# Side-chain substitutions in a minibinder against a DUF427 protein

The binder covers a stretch of β-strands and adjoining loops on a DUF427 domain-containing protein from Alphaproteobacteria. This surface is largely hydrophobic, with polar and charged residues around its rim. All structures and binding outcomes described here are computed from modelled complexes rather than measured.

Target sequence: MPTSDADDSGFPKLEGALRSPSNPNHLMVVRPVKRTIRVHVGGILIAQTQKALRVMEMGKSLYDPAIYVPATDVLATLDPVDKSTHCPLKGDASYVTFNGEEIGWTYDRPLEVSSQLAGHFAFWPDKIRITEGD

Starting binder, 68 residues: EIVPFEEFKDLEFEDDKDSKIKSAREVERSDGTEYLRITFGRKDEDGEYVNVSAYFNLDGNDVEVEIN

Structure prediction before any mutation:
């Protein structure tokens, strides 16, 4: 249900916008990416999708936009690491490596308001190369 | 004033009532490029609040930051 009206006081409605109930200054906007997304690590194609999501977010800081890729469109084997973090808007995240280097994360148990992120991986911008289009 | 996003990102904001999101809306430049603009308050080095606007490109991954 994208129309959670009770907590939108003072904010205009914006398509795909979500706020943390515990911090109204934590805002996330999720939009589909219409172009093909390709993700490389060191020249190796690890994911390709036409169904990526772009997450634009302000939390404790202004974050880099993040590209979330459906797990079914990840081409490489990503190995889990023993690390978990919690986002008050998105839920619990676990982390993955490629060739022994941590490159990204996924929300194993996303909060209900962030359920569209389920089954997606996101990647550290310093660790990968993303191309859009073609 | 436009500032580089790389110098601004990941700087933590103070968690107080005056460091808050003031608006969030889509805007369009004259060339047709659409952005999500988030405007929020931030204390500068002198303790005075300034408005900061982050412009997220809706068709790319770049971010532009403006300080009033």
């Amino acid at each position: 249900m994208p129309t959670s009206d009770a907590d939108d006081s003072g904010f205009p409605k914006l398509e795909g916008a979500l706020r943390s109930p515990s911090n109204p200054n934590h805002l996330m906007v999720v939009r589909p990416v219409k172009r093909t997304i390709r993700v490389h690590v060191g020249g190796i194609l690890i994911a390709q999708t036409q169904k990526a999501l772009r997450v634009m977010e302000m939390g404790k800081s202004l974050y880099d936009p993040a590209i979330y890729v459906p797990a079914t469109d990840v081409l490489a084997t990503l190995d889990p690491v023993d690390k978990s973090t919690h986002c008050p808007l998105k839920g619990d995240a676990s982390y993955v490596t490629f060739n022994g280097e941590e490159i990204g994360w996924t929300y194993d148990r996303p909060l209900e308001v962030s359920s569209q992120l389920a089954g997606h991986f996101a990647f550290w911008p310093d660790k990968i190369r993303i191309t859009e289009g073609d | 004033e436009i500032v580089p996003f790389e110098e601004f990102k990941d700087l933590e904001f103070e968690d107080d009532k005056d460091s808050k999101i003031k608006s969030a809306r889509e805007v369009e430049r004259s060339d047709g490029t659409e952005y999500l603009r988030i405007t929020f308050g931030r204390k500068d080095e002198d303790g005075e609040y300034v408005n900061v606007s982050a412009y997220f490109n809706l068709d790319g991954n770049d971010v532009e930051v403006e300080i009033n």

Each mutant is built from, and compared with, the best design so far, called the reference. Substitutions are always in the binder.

## S19K+L36H

Binder Ser19, in a loop, grazes target Asn25, while Leu36, in the second strand, rests on target Leu14, Val29 and Met56. Our model estimates that S19K+L36H greatly diminishes binding. No reliable complex emerges. A polar histidine may suit this hydrophobic patch poorly, although the substitutions are not separated.

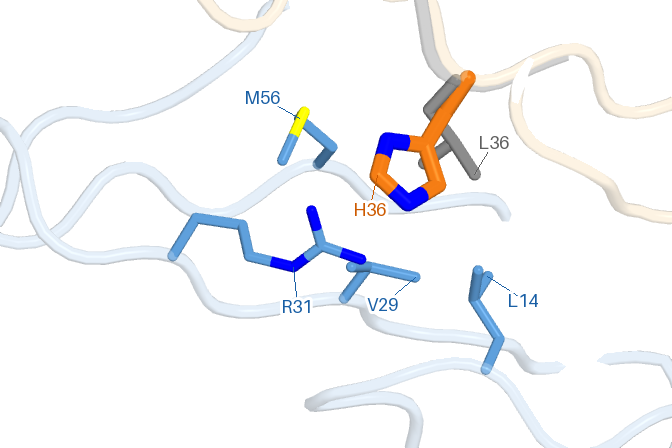
L36H laid onto the earlier design's pose near target Leu14, Val29, Arg31 and Met56, with the old side chain gray, the new one orange and target residues blue. Only one of the repeated predictions is pictured each time, with dashes for its possible hydrogen bonds; only those that persist from model to model count as bonds in the text.

## S19Y

Here only Ser19, with its marginal contact to target Asn25, is replaced. Following S19Y, the target is predicted to be bound better than by the reference. Tyr19 lies against target Asn25, Met58, Gly59 and Lys60 and hydrogen-bonds to the backbone of Asn25 and Gly59. The ring probably fills space that serine leaves empty, with the hydroxyl anchoring it. This mutant becomes the reference.

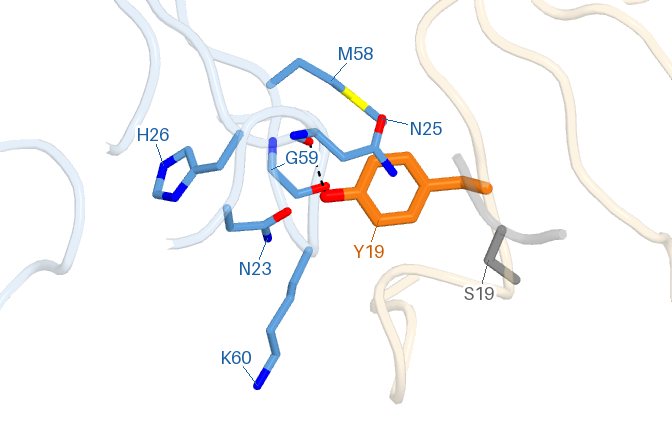
S19Y beside target Asn25, Met58, Gly59 and Lys60.

## K9Q+A54G+N61D

Helix residue Lys9 forms a salt bridge with target Asp64, strand residue Ala54 touches target Leu62, and loop residue Asn61 hydrogen-bonds to target Arg54. The binder is changed by K9Q+A54G+N61D, and the expected result is severe impairment of binding. The model cannot place this mutant with confidence. Losing the salt bridge or loosening the strand with glycine could each contribute.

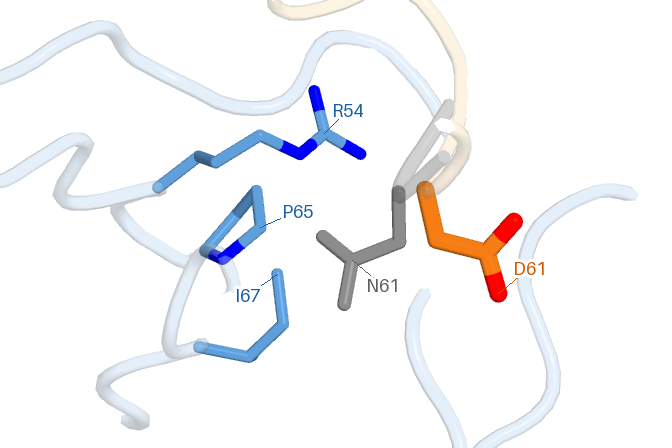
N61D near target Arg54, Pro65 and Ile67.

## L11V+K20E+G60S

Loop residues Leu11 and Gly60 make backbone hydrogen bonds to target Ser61 and Arg54, respectively, and Lys20 in the first strand brushes target Gly10 and Asn25. The predicted effect of L11V+K20E+G60S is to leave binding about as it is. Ser60 keeps its bond, Val11 and Glu20 hardly reach the target, and binder Asp59 gains a backbone bond to target Arg35. These small changes may offset one another, and the reference stands.

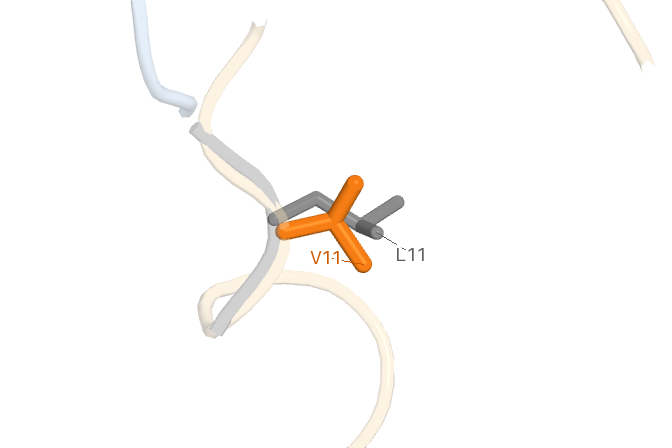
L11V, with no target residue close enough to be drawn.

## F5L+F56Y

Phe5 in the helix contacts target Leu62 and Asp64, and Phe56 in the third strand covers target Met56, Leu62 and Pro65. The model estimates that F5L+F56Y diminishes binding. Both new residues keep these partners, and Tyr56 adds a hydrogen bond to the backbone of target Tyr63. However, binder Glu12 and Tyr19 lose contact with target Lys60, suggesting a shift that the new bond does not repay.

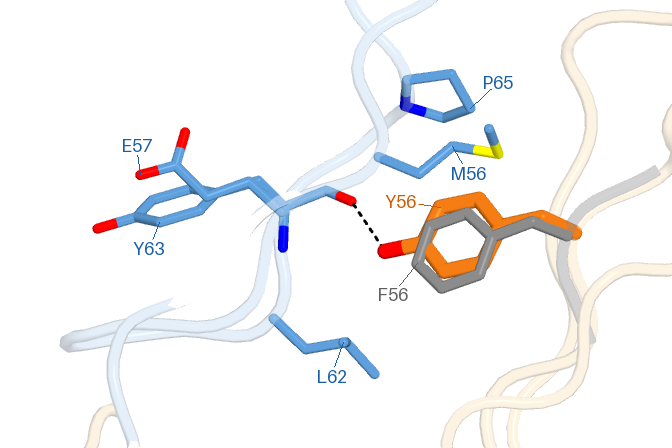
F56Y among target Met56, Leu62, Tyr63 and Pro65.

## F8Y+I21Y

Phe8 in the helix leans on target Leu62. Ile21 in the first strand meets target Asn25, Leu27 and Met58, with a backbone bond to Asn25. After F8Y+I21Y, the target is expected to be bound far worse. The old contacts persist and Tyr21 also reaches target Pro12 and Arg19, but binder Glu12 and Asp16 lose their interactions. The larger ring at position 21 may crowd the site.

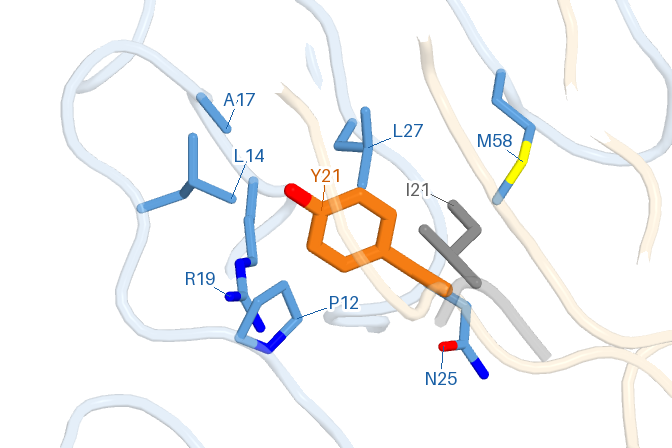
F8Y's partner substitution, I21Y, near target Pro12, Arg19, Asn25, Leu27 and Met58.

## I21V+R42Y

Ile21, against target Asn25, Leu27 and Met58, is now shortened, and Arg42, a second-strand residue without stable target contact, is also replaced. For I21V+R42Y, the computed consequence is enhanced binding. Val21 keeps the backbone bond and touches target Phe11, Asn25 and Leu27, while binder Asp16 settles against target Asn23. Tyr42 stays off the interface. A compact residue at 21 may fit more easily, but neither substitution is tested alone. Both enter the reference.

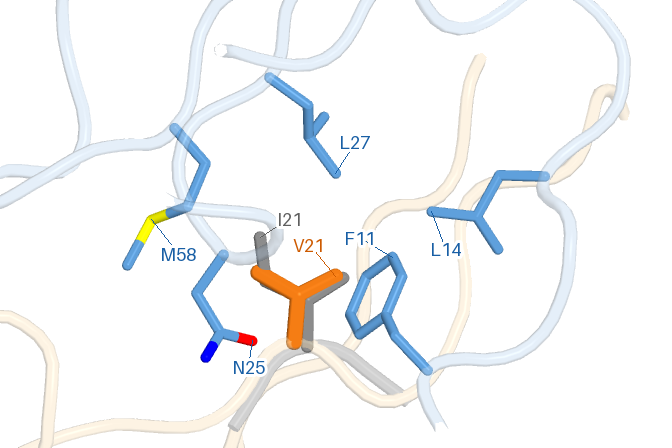
I21V near target Phe11, Asn25 and Leu27.

## F8Y

In this reference, Phe8 only skims target Ser61 and Leu62. What F8Y does to predicted binding is leave it essentially unchanged. Tyr8 makes no persistent contact, and the substitution is not kept. Its neutrality points to I21Y as the likelier cause of the earlier loss, although the background differs.

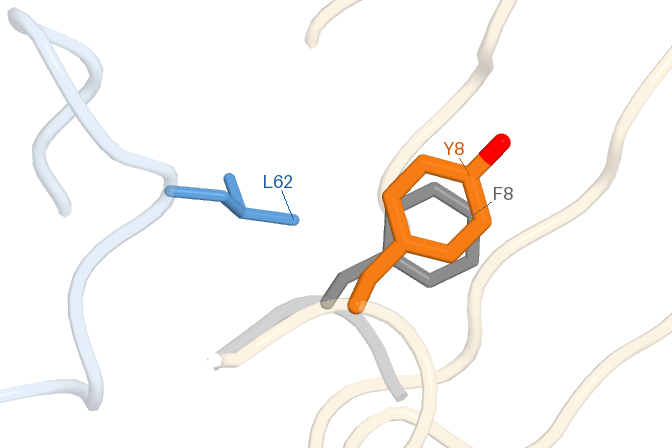
F8Y beside target Leu62.

## E14S+Y19F

Loop residue Glu14 grazes target Lys60, and Tyr19 combines ring contacts with hydrogen bonds to the backbone of target Asn25 and Gly59. Our model estimates that E14S+Y19F reduces binding. Phe19 retains contact with target Asn25 and Met58 but makes neither bond, and Ser14 has no steady partner. The missing hydroxyl is a plausible cause, though E14S may contribute.

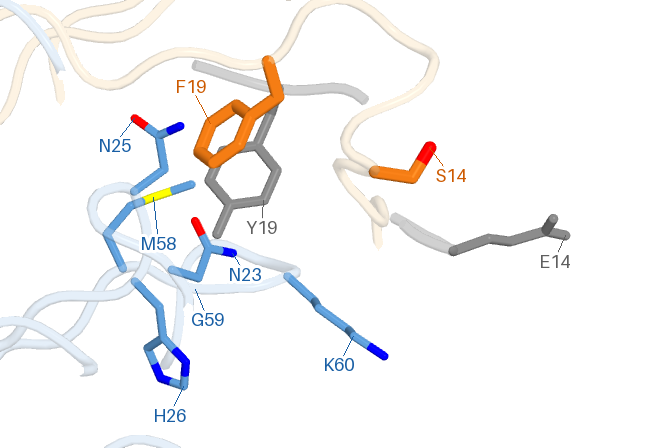
Y19F and E14S, with target Asn25, Met58, Gly59 and Lys60.

## K9F+L36R+L58Y

Lys9 pairs with target Asp64, Leu36 contacts target Val29 and Met56, and loop residue Leu58 also touches Met56. With K9F+L36R+L58Y, the target is predicted to be bound much more weakly. No dependable arrangement is found. The mutant removes a salt bridge and puts a charge on a hydrophobic patch, either of which could be costly.

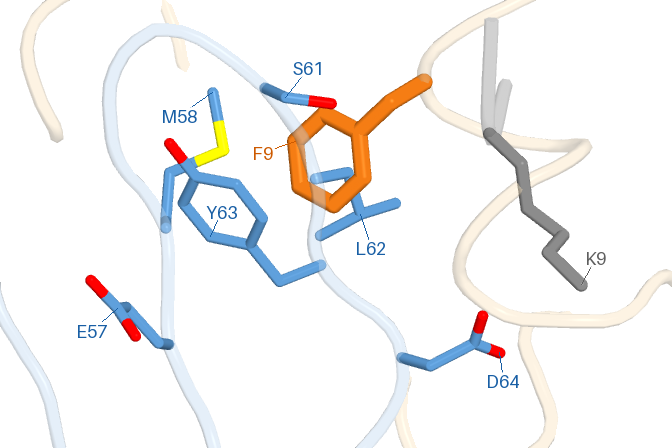
K9F laid onto the earlier design's pose, near target Leu62, Tyr63 and Asp64.

## L11F+V21A+F56L

Leu11 bonds through its backbone to target Ser61, Val21 meets target Phe11, Asn25 and Leu27, and Phe56 spans target Met56, Leu62 and Pro65. The binder receives L11F+V21A+F56L, and a large impairment of binding is predicted. Its position on the target is left uncertain. Shrinking the side chains at both 21 and 56 may leave the hydrophobic contact underfilled.

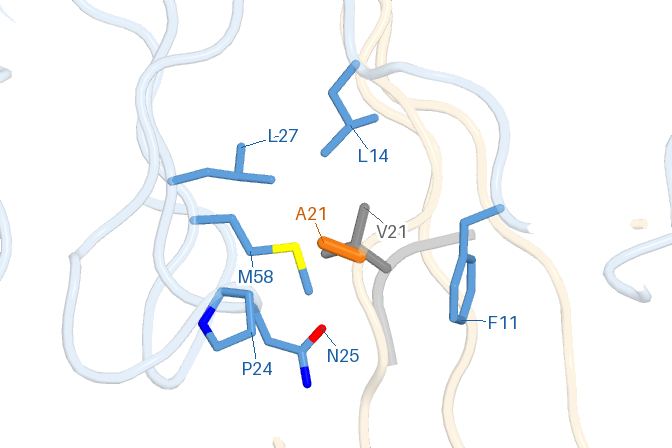
V21A near target Phe11, Asn25 and Leu27.

## Y19W+K22F+A24P

Tyr19 bridges target Asn25 and Gly59. In the first strand, Lys22 brushes target Pro12 and Ala24 touches target Leu14. The expected effect of Y19W+K22F+A24P is to weaken binding. Trp19 still touches Asn25 and Gly59 but loses the side-chain hydrogen bonds. Phe22 makes only glancing contacts, and Pro24 meets target Ala17, Leu27 and Val29. The lost bonds may be responsible, as may a proline in the strand.

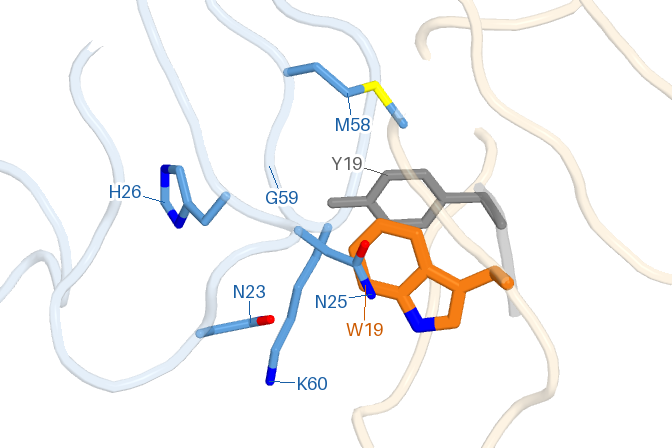
Y19W beside target Asn25, Met58, Gly59 and Lys60.

## Y19R

Tyr19, which lies against target Asn25, Met58, Gly59 and Lys60, is replaced alone. The model estimates that Y19R lowers binding. Arg19 preserves the hydrogen bonds to the backbone of Asn25 and Gly59, yet no longer nestles against Gly59 and Lys60. Hydrogen bonding therefore seems insufficient without the shape and rigidity of the ring.

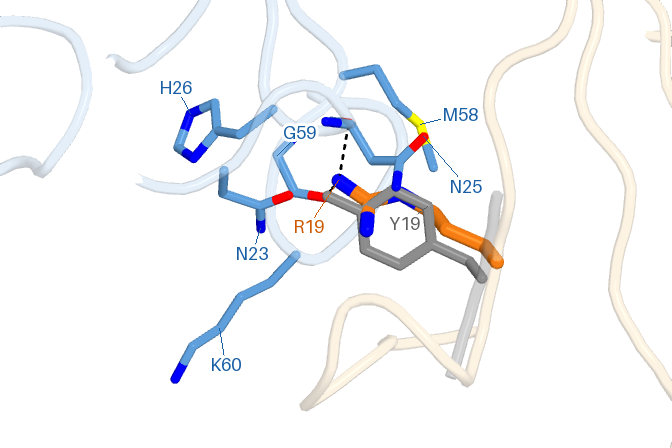
Y19R beside target Asn25, Met58, Gly59 and Lys60.

## L11V+E14K+G60S

Leu11 and Gly60 make backbone bonds to target Ser61 and Arg54, and Glu14 lies at the fringe of target Lys60. Following L11V+E14K+G60S, the target is expected to be bound better. Ser60 keeps its bond, while Val11 and Lys14 make only faint contact. Elsewhere, binder Phe8, Phe13 and Asn61 gain contacts with target Leu62, Met58 and Ile67, respectively, so the benefit may be indirect. L11V and G60S were neutral alongside K20E in an earlier background, which does not isolate E14K. All three are carried forward.

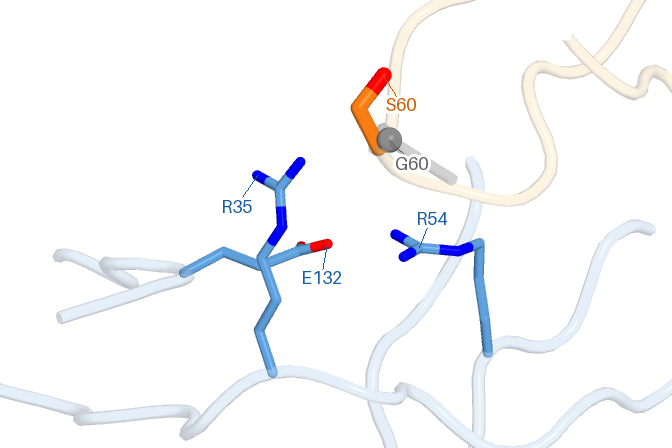
G60S near target Arg35, Arg54 and Glu132.

## F40L

Phe40 in the second strand rests against target Met58. The binder is changed by F40L alone, and the predicted result is severely impaired binding. Leu40 still touches Met58, although binder Ile38 no longer does. These contacts hardly explain so large a loss; the ring may also support the binder's own core.

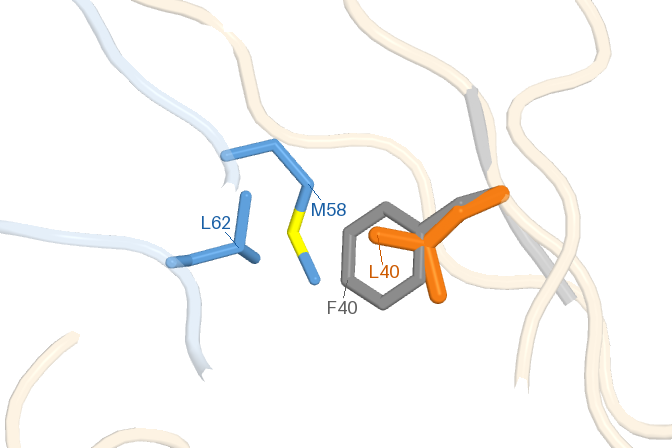
F40L near target Met58 and Leu62.

## L58A

Leu58 reaches from its loop to target Met56. What L58A does to binding, in the model, is weaken it. Ala58 leaves Met56 and merely grazes target Arg54, and binder Ile38 loses target Met58. A methyl group is probably too short to cover this hydrophobic edge.

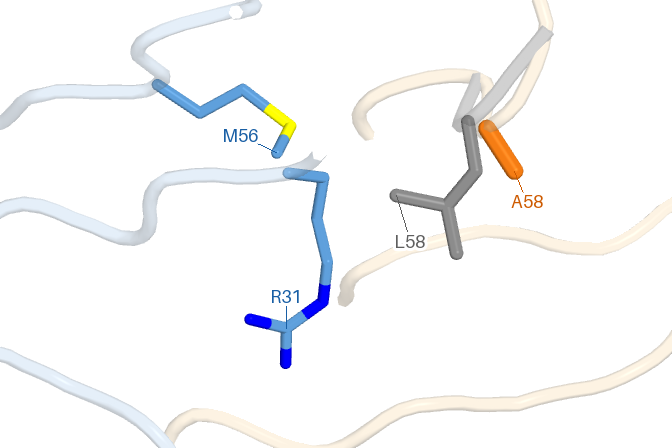
L58A near target Arg31 and Met56.

## D15E+Y19E

Loop residue Asp15 brushes target Lys60, while Tyr19 contacts target Asn25, Met58 and Gly59. Our model estimates that D15E+Y19E sharply diminishes binding. Glu15 only skims target Asn23, and Glu19 loses the hydrogen bonds, keeping just a trace of contact with Asn25. A carboxylate offers neither a ring nor a donor for backbone carbonyls, making Y19E the likelier cause.

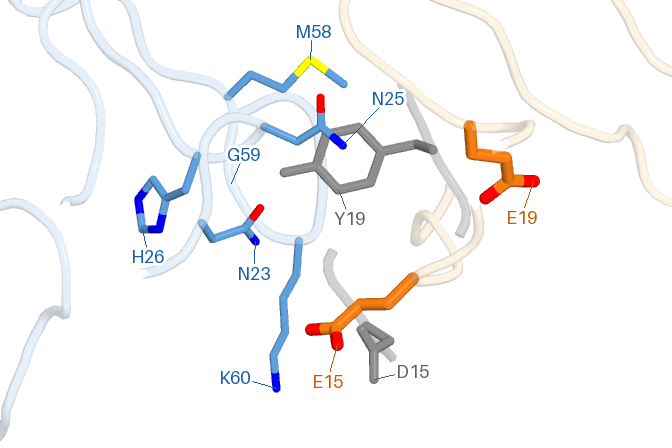
Y19E and D15E, with target Asn23, Asn25, Met58 and Gly59.

## The final design

The best design combines L11V+E14K+S19Y+I21V+R42Y+G60S. It is predicted to bind far better than the starting binder, with a confidently modelled interface.

Final sequence: EIVPFEEFKDVEFKDDKDYKVKSAREVERSDGTEYLRITFGYKDEDGEYVNVSAYFNLDSNDVEVEIN

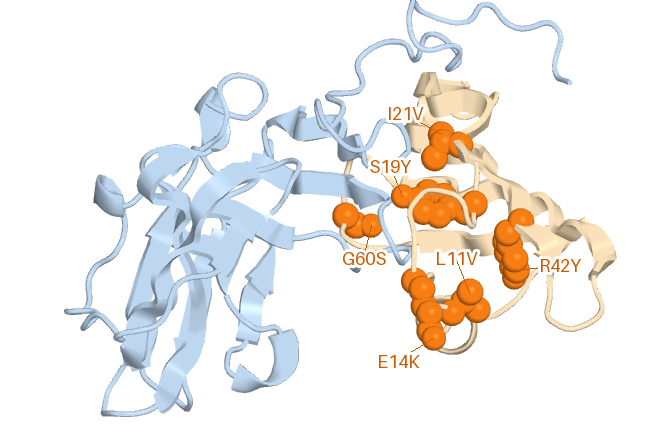
The final complex, with the target pale blue, the binder pale orange and side chains that differ from the start as orange spheres.

## What the target wants from a binder

The predictions favor tyrosine at binder position 19, offering both a ring and a hydrogen-bond donor to the target around Asn25 and Gly59. Every mutant replacing it fares worse. They also favor Phe40 against target Met58 and Leu58 against target Met56, and shrinking either is best avoided.

Evidence from combined substitutions is less direct. It supports a compact, branched residue such as valine at 21, leucine at 36 over target Val29 and Met56, and phenylalanine at 56 over target Met56, Leu62 and Pro65. Binder Phe5 and Phe13 extend this hydrophobic cover. At the rim, the final model pairs binder Lys9, Glu26 and Asn61 with target Asp64, Arg31 and Arg54, respectively, though none is tested alone. Position 8 tolerates either phenylalanine or tyrosine.

The predictions caution against polar or charged residues at 36, a bulky ring at 21, an acid at 19, and giving up the positive charge opposite target Asp64.